The target is bacterial tRNA pseudouridine synthase A.

Target sequence: MRTVPHRLLLAYRGEDFHGWQRQDPDPTVQLALEKAFQKIFNQPVAVAGSGRTDRGVHALGQVASCEIPPLHPPATLVRALNFHLPAGVRVLSVRREKPGFHARFSTKGKSYLYRIANTDPLHPLEIGRAWHVPRPLDLPSLRKAAKILSGKHDFAAFTSNPGYERKSTVRNIRSIRIMKKKGGILELTFEGDGFLYRMVRNLVGALVKVGQGRLTPVELKKILRSRSRSTAPPTAPAEGLYLANVRY

Starting minibinder: MDDDDPESAGPAEILQLAIAIARGVKSAKEAIHLFNKSVKKQRLNVSKSDYKEFIKAIKKVLQ

Computed backbone of the complex, before any changes:
Amino acid sequence: MRTVPHRLLLAYRGEDFHGWQRQDPDPTVQLALEKAFQKIFNQPVAVAGSGRTDRGVHALGQVASCEIPPLHPPATLVRALNFHLPAGVRVLSVRREKPGFHARFSTKGKSYLYRIANTDPLHPLEIGRAWHVPRPLDLPSLRKAAKILSGKHDFAAFTSNPGYERKSTVRNIRSIRIMKKKGGILELTFEGDGFLYRMVRNLVGALVKVGQGRLTPVELKKILRSRSRSTAPPTAPAEGLYLANVRY
Amino acid sequence: MDDDDPESAGPAEILQLAIAIARGVKSAKEAIHLFNKSVKKQRLNVSKSDYKEFIKAIKKVLQ
């Protein structure tokens, strides 16, 4: 039977999963989806994500794709998949795509959201939803640092070793927006064409150091130019990171 | 691992791409052309042995 690509829009809470990438028997988002498809189709269905998310990272708008027969209306497939999924992941929509669509290889860019609870105490409804940084961050310094990191740079200083060969560590961050929200929440939105392994969380780690006065914007620029991860600040926690949107 | 890079794609994911392309066209020649174009454009890491397997899979779909 002929199959066509189906595009799935997904949301999930990171604390329920050991990341996106299936590593049996660990509870991963990919495993949960593939189990749900197995229940519906009585055969294995491989599910590809637009990108991986580490353990504890959330998604507002992860995209996945799979090749299945076009036998079910998209809305029916949404309901059937969600019936078989744990509460921590939901299919928000399904659409059929043109031949050749692949959630990973068709991407043109992504946005990530990082949430910081810059208040003391941490509001209990923000537990697991934002990185608690109780002391006030200096917003002018954060905005200056965000401008330094925006644009096209070699981000080797802000990526971890991924265990595979990369042909380039040059990436383009189209924008880093910083918004102060109610309840002492800071939202950092990273818009870019593609991000290296742990790049957003490493950049947030550095931005927070600047906001704390423990790293100057000049020193941050020096780290960026060094292309050395060893001089860069520690990685920000997964619990503040959300894969927000994927562009095609 | 939280990365977006096409270079992180393993053989299984690239095989999925090859099959998806093959199912969207009528000839193996066209599918191989589109696959090769995608490998170059996306900077995919493809070994010679894996490439042979991907081409074999394309031909099987279009047989």

Every structure and outcome here is a computational prediction, and none comes from an assay.

Q: In the starting binder, loop residue Asp5 forms a salt bridge with target Arg171 and touches Arg104 and Leu196. Gly24, in helix 1, grazes target Pro99. Does predicted binding survive Asp5→Gln + Gly24→Phe intact?

A: No, it weakens, and the starting design remains the current lead. The mutant cannot be placed reliably on the target. Glutamine gives up the charge that paired with arginine, and phenylalanine may be too large beside the proline. Either could be responsible.

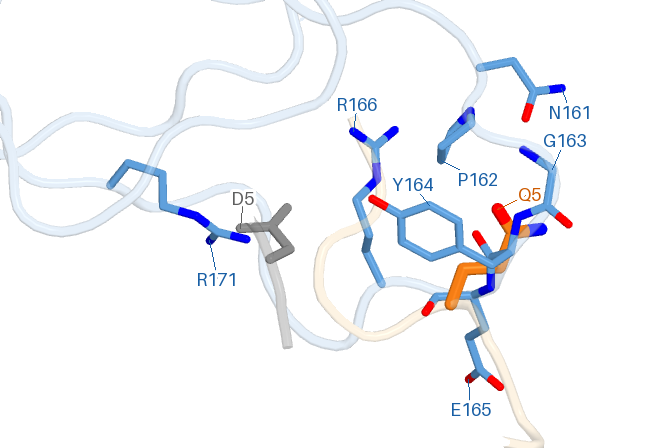
Asp5→Gln, overlaid on the earlier pose near target Tyr164, Arg166 and Arg171, with the old side chain gray, the new one orange and target residues blue. In every panel, a dashed line is a polar contact in that particular model; some don't hold up in repeat predictions, and the text doesn't count them.

Q: In helix 1, Ile14 has no lasting contact with the target, while Gly24 just reaches its Pro99. Does the Ile14→His + Gly24→Ala mutant weaken or strengthen the predicted association?

A: It strengthens it, and becomes the current lead. Ala24 rests against target Pro99 and His14 brushes target Phe105, though binder Asn45 loses a hydrogen bond. Alanine stabilizes helices better than glycine and offers the proline ring a methyl group. That may explain the gain, but His14 could contribute too.

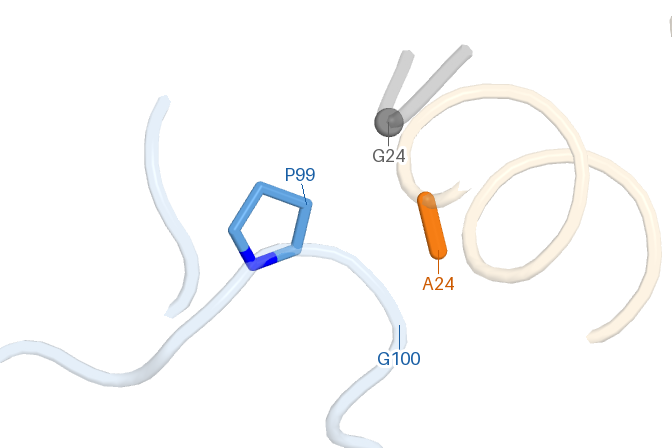
Gly24→Ala beside target Pro99 and Gly100.

Q: Loop residue Ala9 lies against target Arg104 and Phe105, and His14 lightly touches the same phenylalanine. What does Ala9→Gln + His14→Asn do to predicted binding?

A: It weakens binding greatly, leaving no trustworthy arrangement of the complex. Both swaps are dropped. A long polar glutamine may fit poorly where alanine sat, and asparagine lacks a ring to lay against the target's phenylalanine.

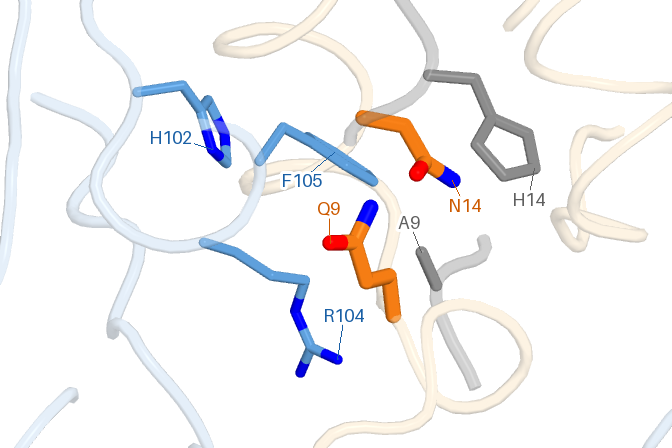
Ala9→Gln + His14→Asn near target His102, Arg104 and Phe105.

Q: Arg23, in helix 1, hydrogen-bonds to target Thr3 and forms a salt bridge with Glu67 on a target strand. Loop residue Leu44 touches target Phe105 and bonds through its backbone to Lys167. Is binding predicted to survive Arg23→Ser + Leu44→Phe?

A: No, it falls sharply, and the current lead stands. The mutant's position is too uncertain to read contacts from. Serine has neither the reach nor the charge for the salt bridge, and the larger phenylalanine may crowd its surroundings.

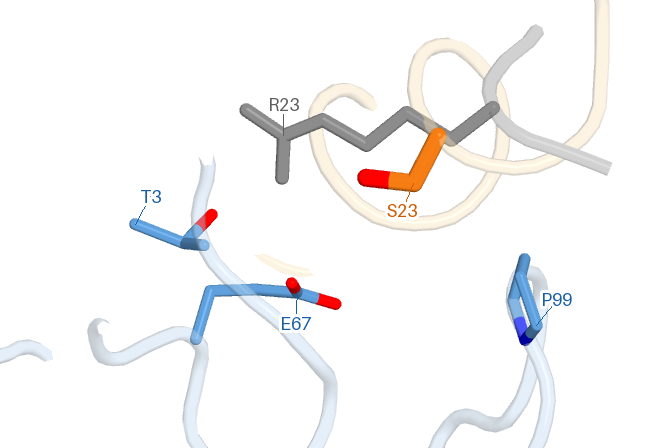
Arg23→Ser near target Thr3, Glu67 and Pro99.

Q: Loop residue Glu7 lies along target Tyr164 and Arg166 and hydrogen-bonds to the backbone of Lys167. Binder Arg43, also in a loop, touches that lysine and sits near the like-charged target Arg171. Does Glu7→Met + Arg43→Lys weaken or strengthen the modelled association?

A: It weakens it substantially and is set aside, with no dependable binding geometry. Methionine removes a negative charge from a basic stretch of the target, while lysine keeps the positive charge near Arg171. The pair may thus lose an attraction without relieving a repulsion.

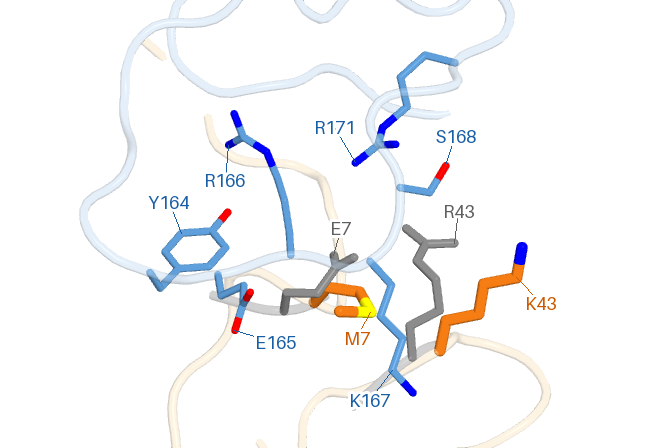
Glu7→Met + Arg43→Lys near target Tyr164, Arg166, Lys167 and Arg171.

Q: Glu13, in helix 1, forms a salt bridge with target Arg104. Both it and Gln42, in helix 2, touch target Phe105. What is Glu13→Val + Gln42→Glu expected to do to binding?

A: It weakens predicted binding severely, so neither swap is kept. No convincing complex emerges. Valine cannot pair with arginine and is less at home in a helix, while the new glutamate puts a charge beside a nonpolar ring. Their effects cannot be separated.

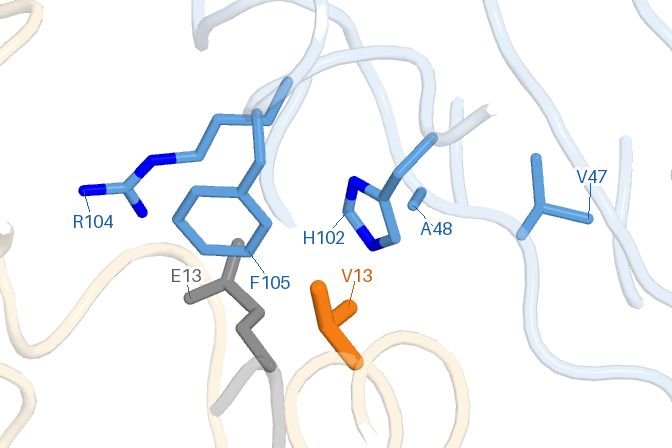
Glu13→Val near target His102, Arg104 and Phe105.

Q: Leu17 in helix 1 and Gln42 in helix 2 both lean on target Phe105. Does computed binding survive Leu17→Phe + Gln42→Tyr intact?

A: Yes, and it improves, making this the current lead. Phe17 spreads across target Gly100, His102 and Phe105. Tyr42 touches target Phe105 and Ser106, and hydrogen-bonds to Ser106 and the backbone of Gly100. Binder His14, Ala20 and Leu34 also settle against the target, while Asp5 and Glu13 lose some contacts. The two rings probably cover this target loop more fully, with the tyrosine hydroxyl adding a polar anchor.

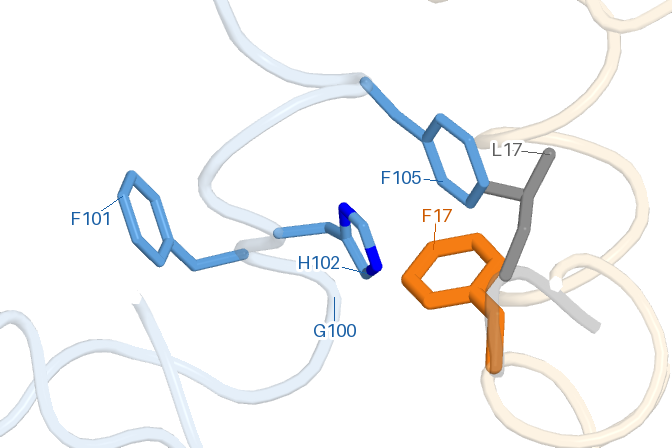
Leu17→Phe beside target Gly100, His102 and Phe105.

Q: Ile21, in helix 1, sits against target Gly100, and Leu34, in helix 2, against target Pro99. Does Ile21→Gln + Leu34→Phe weaken or strengthen the predicted association?

A: It weakens it by a wide margin and is discarded. The mutant finds no reliable seat on the target. Glutamine brings a polar group into a nonpolar contact, and phenylalanine may overfill the space by the proline or disturb the fit between the binder's helices.

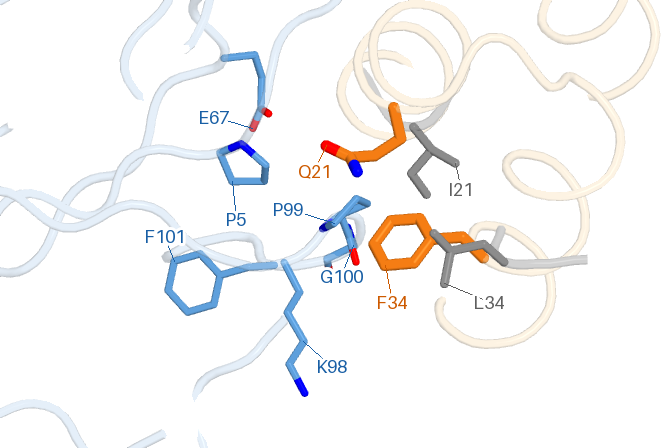
Ile21→Gln + Leu34→Phe, overlaid on the earlier pose near target Pro99, Gly100 and Phe101.

Q: In the binder's N-terminal loop, the backbone of Met1 hydrogen-bonds to target Asp54. Ser8 hydrogen-bonds to target Arg104 and touches Tyr164. What does Met1→Tyr + Ser8→Leu do to predicted binding?

A: It strengthens binding greatly, and the mutant becomes the current lead. The binder shifts position. Tyr1 nestles against target Arg52, Leu196 and Tyr197, and its backbone bonds to Arg52 and Tyr112. Leu8 also lies against that arginine. Binder Asp2 and Asp3 gain backbone bonds to target Arg104, and Asp2 another to Phe195, while Asp4 and Asp5 give up salt bridges to target Lys110 and Arg171. Added nonpolar contact and new backbone bonds plausibly outweigh those losses, though neither swap can claim the gain alone.

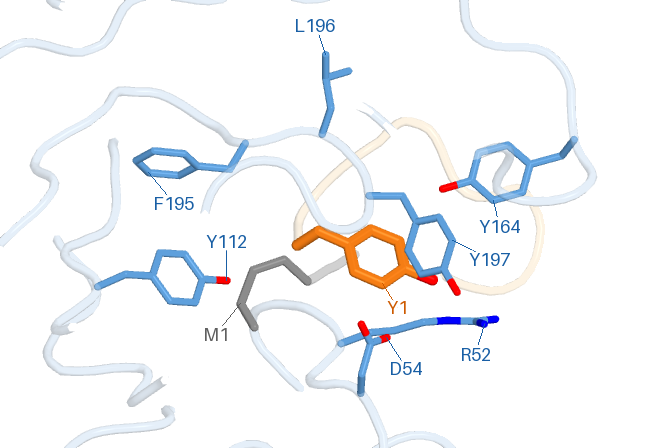
Met1→Tyr among target Arg52, Tyr112, Leu196 and Tyr197.

Q: In the same loop, the backbone of Asp2 bonds to target Arg104 and Phe195, and Leu8 rests on target Arg52. Does modelled binding survive Asp2→Ser + Leu8→Met intact?

A: No, it weakens markedly, and the current lead is retained. The binder moves again. Ser2 only skims target Arg52, and Met8 makes a backbone bond to target Arg104. Binder Tyr1 loses its backbone bond to Arg52 and its contact with Leu196, and Asp5 loses its salt bridge to Arg52. Serine has the same backbone groups as aspartate, so the damage is probably indirect: less negative charge, a more flexible residue 8, or both may reposition the loop.

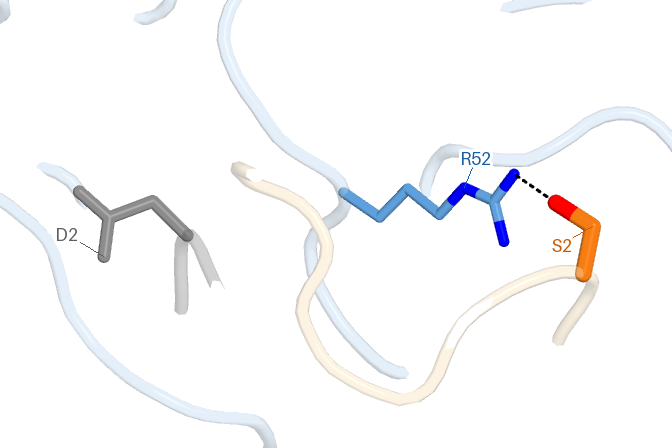
Asp2→Ser near target Arg52, with the old binder overlaid on the new pose.

Q: Tyr1 contacts target Arg52, Tyr112, Leu196 and Tyr197, while Tyr42 holds target Gly100, Phe105 and Ser106. Does Tyr1→Met + Tyr42→Gln weaken or strengthen the computed association?

A: It weakens it greatly, so both tyrosines stay. The binder shifts, with Met1 returning to target Asp54 and Tyr197, and Gln42 hardly reaching Phe105. Binder Asp2 and Asp4 resume some of their starting contacts. Leu8 and Phe17 are still present, so at least one tyrosine appears necessary for the earlier gains.

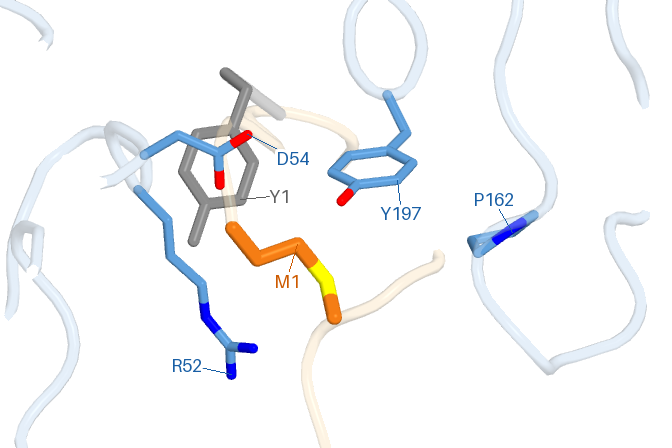
Tyr1→Met near target Arg52, Asp54 and Tyr197, with the old binder overlaid on the new pose.

Q: Asp5 forms a salt bridge with target Arg52 and touches Tyr164. Ala20, in helix 1, sits against target Glu67. What does Asp5→Ile + Ala20→Arg do to predicted binding?

A: It weakens binding severely and is not carried forward. The mutant's placement is unresolved. Arginine might seem a natural partner for glutamate, but a spot that fits alanine may have no room for it. Isoleucine also removes a salt bridge. Both replacements of Asp5 accompany losses, although each comes with a bulky second swap.

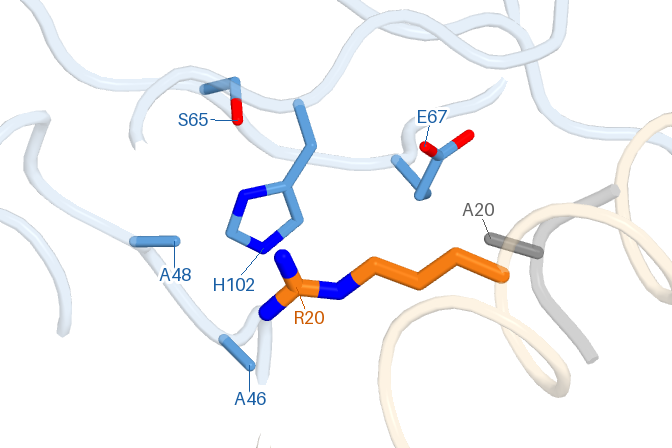
Ala20→Arg near target Ser65, Glu67 and His102.

Q: Ala9 makes only glancing contact with target Phe105, while His14 rests against it. Does predicted binding survive Ala9→Gly + His14→Phe intact?

A: No, it drops steeply, and the current lead is unchanged. The complex takes no well-defined form, and the old contacts do little to explain why. Glycine may loosen the approach to helix 1, or position 14 may need histidine's particular size and polarity.

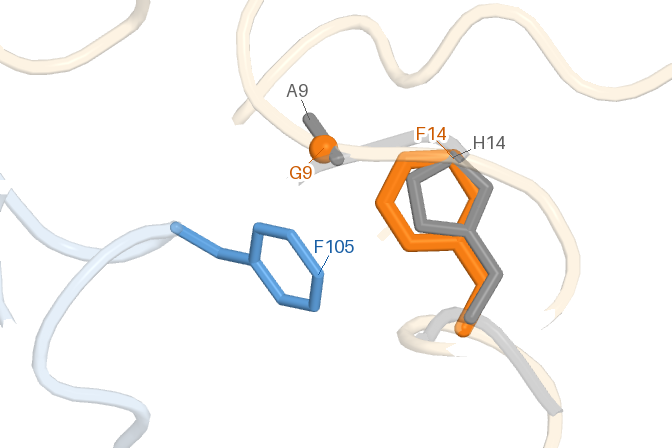
Ala9→Gly + His14→Phe, overlaid on the earlier pose beside target Phe105.

Q: Pro6, in the N-terminal loop, lies against target Tyr164. Does Pro6→Glu weaken or strengthen the predicted association?

A: It weakens it, so proline stays. Glu6 makes no persistent contact with the target. Binder Tyr1 also loses target Leu196, Asp2 its backbone bond to Arg104, and Asp5 its contact with Tyr164. This lone swap suggests that proline both provides a surface for the tyrosine ring and holds the loop in shape. Extra negative charge does not compensate, even near so many arginines.

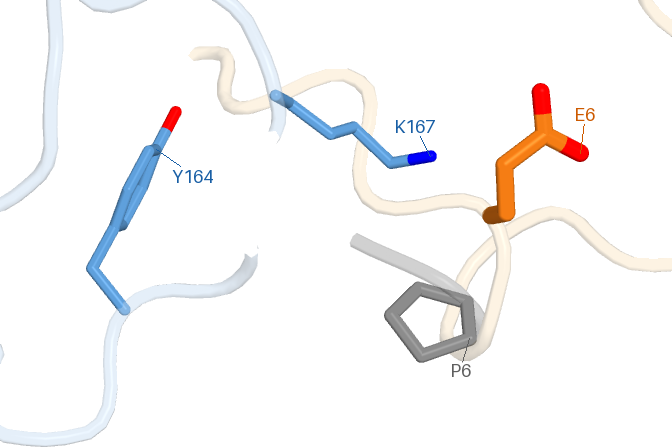
Pro6→Glu near target Tyr164 and Lys167.

Q: Leu34, in helix 2, touches target Pro99. What does Leu34→Ile do to modelled binding?

A: It strengthens binding, and the mutant becomes the current lead. Ile34 touches the same proline. Elsewhere, binder Asp3 gains salt bridges to target Arg52 and Arg104, while Asp2 loses its backbone bond to Arg104 and Glu7 its salt bridge to Arg52. This swap alone accounts for the gain, but the local contacts do not show how. The different branching may subtly adjust how the helices sit.

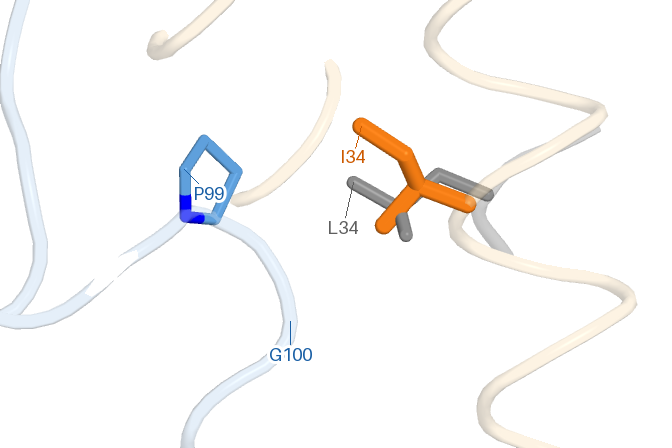
Leu34→Ile beside target Pro99 and Gly100.

Q: Tyr42 touches target Gly100, Phe105 and Ser106, hydrogen-bonding to the glycine and the serine. Loop residue Asn45 grazes target Lys167. Is binding predicted to survive Tyr42→Phe + Asn45→Leu?

A: No, it weakens greatly, and both swaps are dropped. The mutant cannot be positioned with any certainty. Phenylalanine keeps the ring but lacks the hydroxyl, making lost hydrogen bonds a likely cause. Leucine could also upset the loop at position 45.

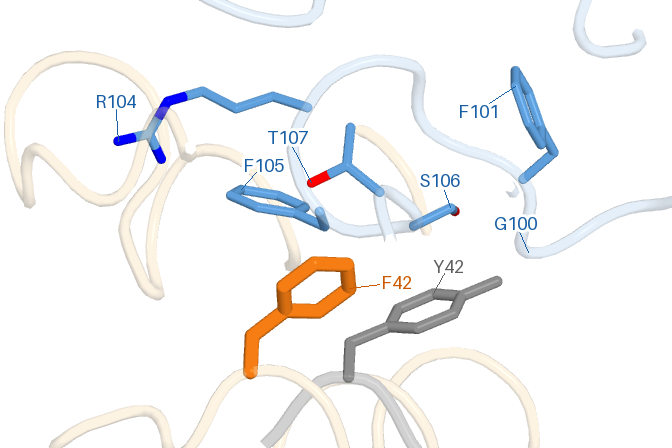
Tyr42→Phe, overlaid on the earlier pose near target Gly100, Phe105 and Ser106.

The best design overall carries Met1→Tyr + Ser8→Leu + Ile14→His + Leu17→Phe + Gly24→Ala + Leu34→Ile + Gln42→Tyr. It is predicted to bind far better than the starting design, with a confidently modelled interface.

Its sequence: YDDDDPELAGPAEHLQFAIAIARAVKSAKEAIHIFNKSVKKYRLNVSKSDYKEFIKAIKKVLQ

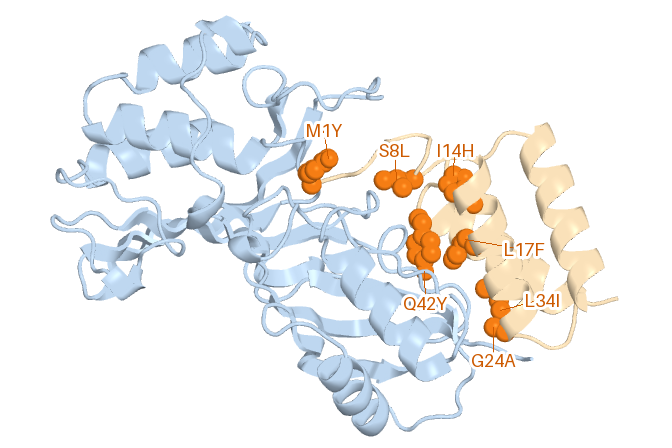
The whole final complex, with the target pale blue, the binder pale orange and side chains that differ from the start as orange spheres.

The predictions favor a binder that holds two areas of this target. The first is the basic surface around target Arg52, Arg104 and Arg171, which suits an acidic loop with nonpolar anchors. Binder Asp3 pairs with the first two arginines, Asp5 with Arg52, and Asp2 and Asp4 with Arg171. Binder Tyr1 lies against target Arg52, Leu196 and Tyr197, Leu8 against Gln21 and Arg52, and a rigid Pro6 against Tyr164.

The second is the target loop from Pro99 to Ser106. Around its Phe105, the predictions favor rings at binder positions 14, 17 and 42: histidine, phenylalanine and a tyrosine able to hydrogen-bond to target Gly100 and Ser106. Its Pro99 and Gly100 suit aliphatic side chains, namely binder Ile21, Ala24 and Ile34.

The predictions disfavor removing the binder's acids at positions 2, 5, 7 and 13, replacing Ala9 or Arg23, putting a polar residue at 21, and adding bulk at 20, 24, 34 or 44. These cautions come from paired swaps and remain tentative. Only the preferences for proline over glutamate at position 6 and isoleucine over leucine at position 34 rest on single swaps.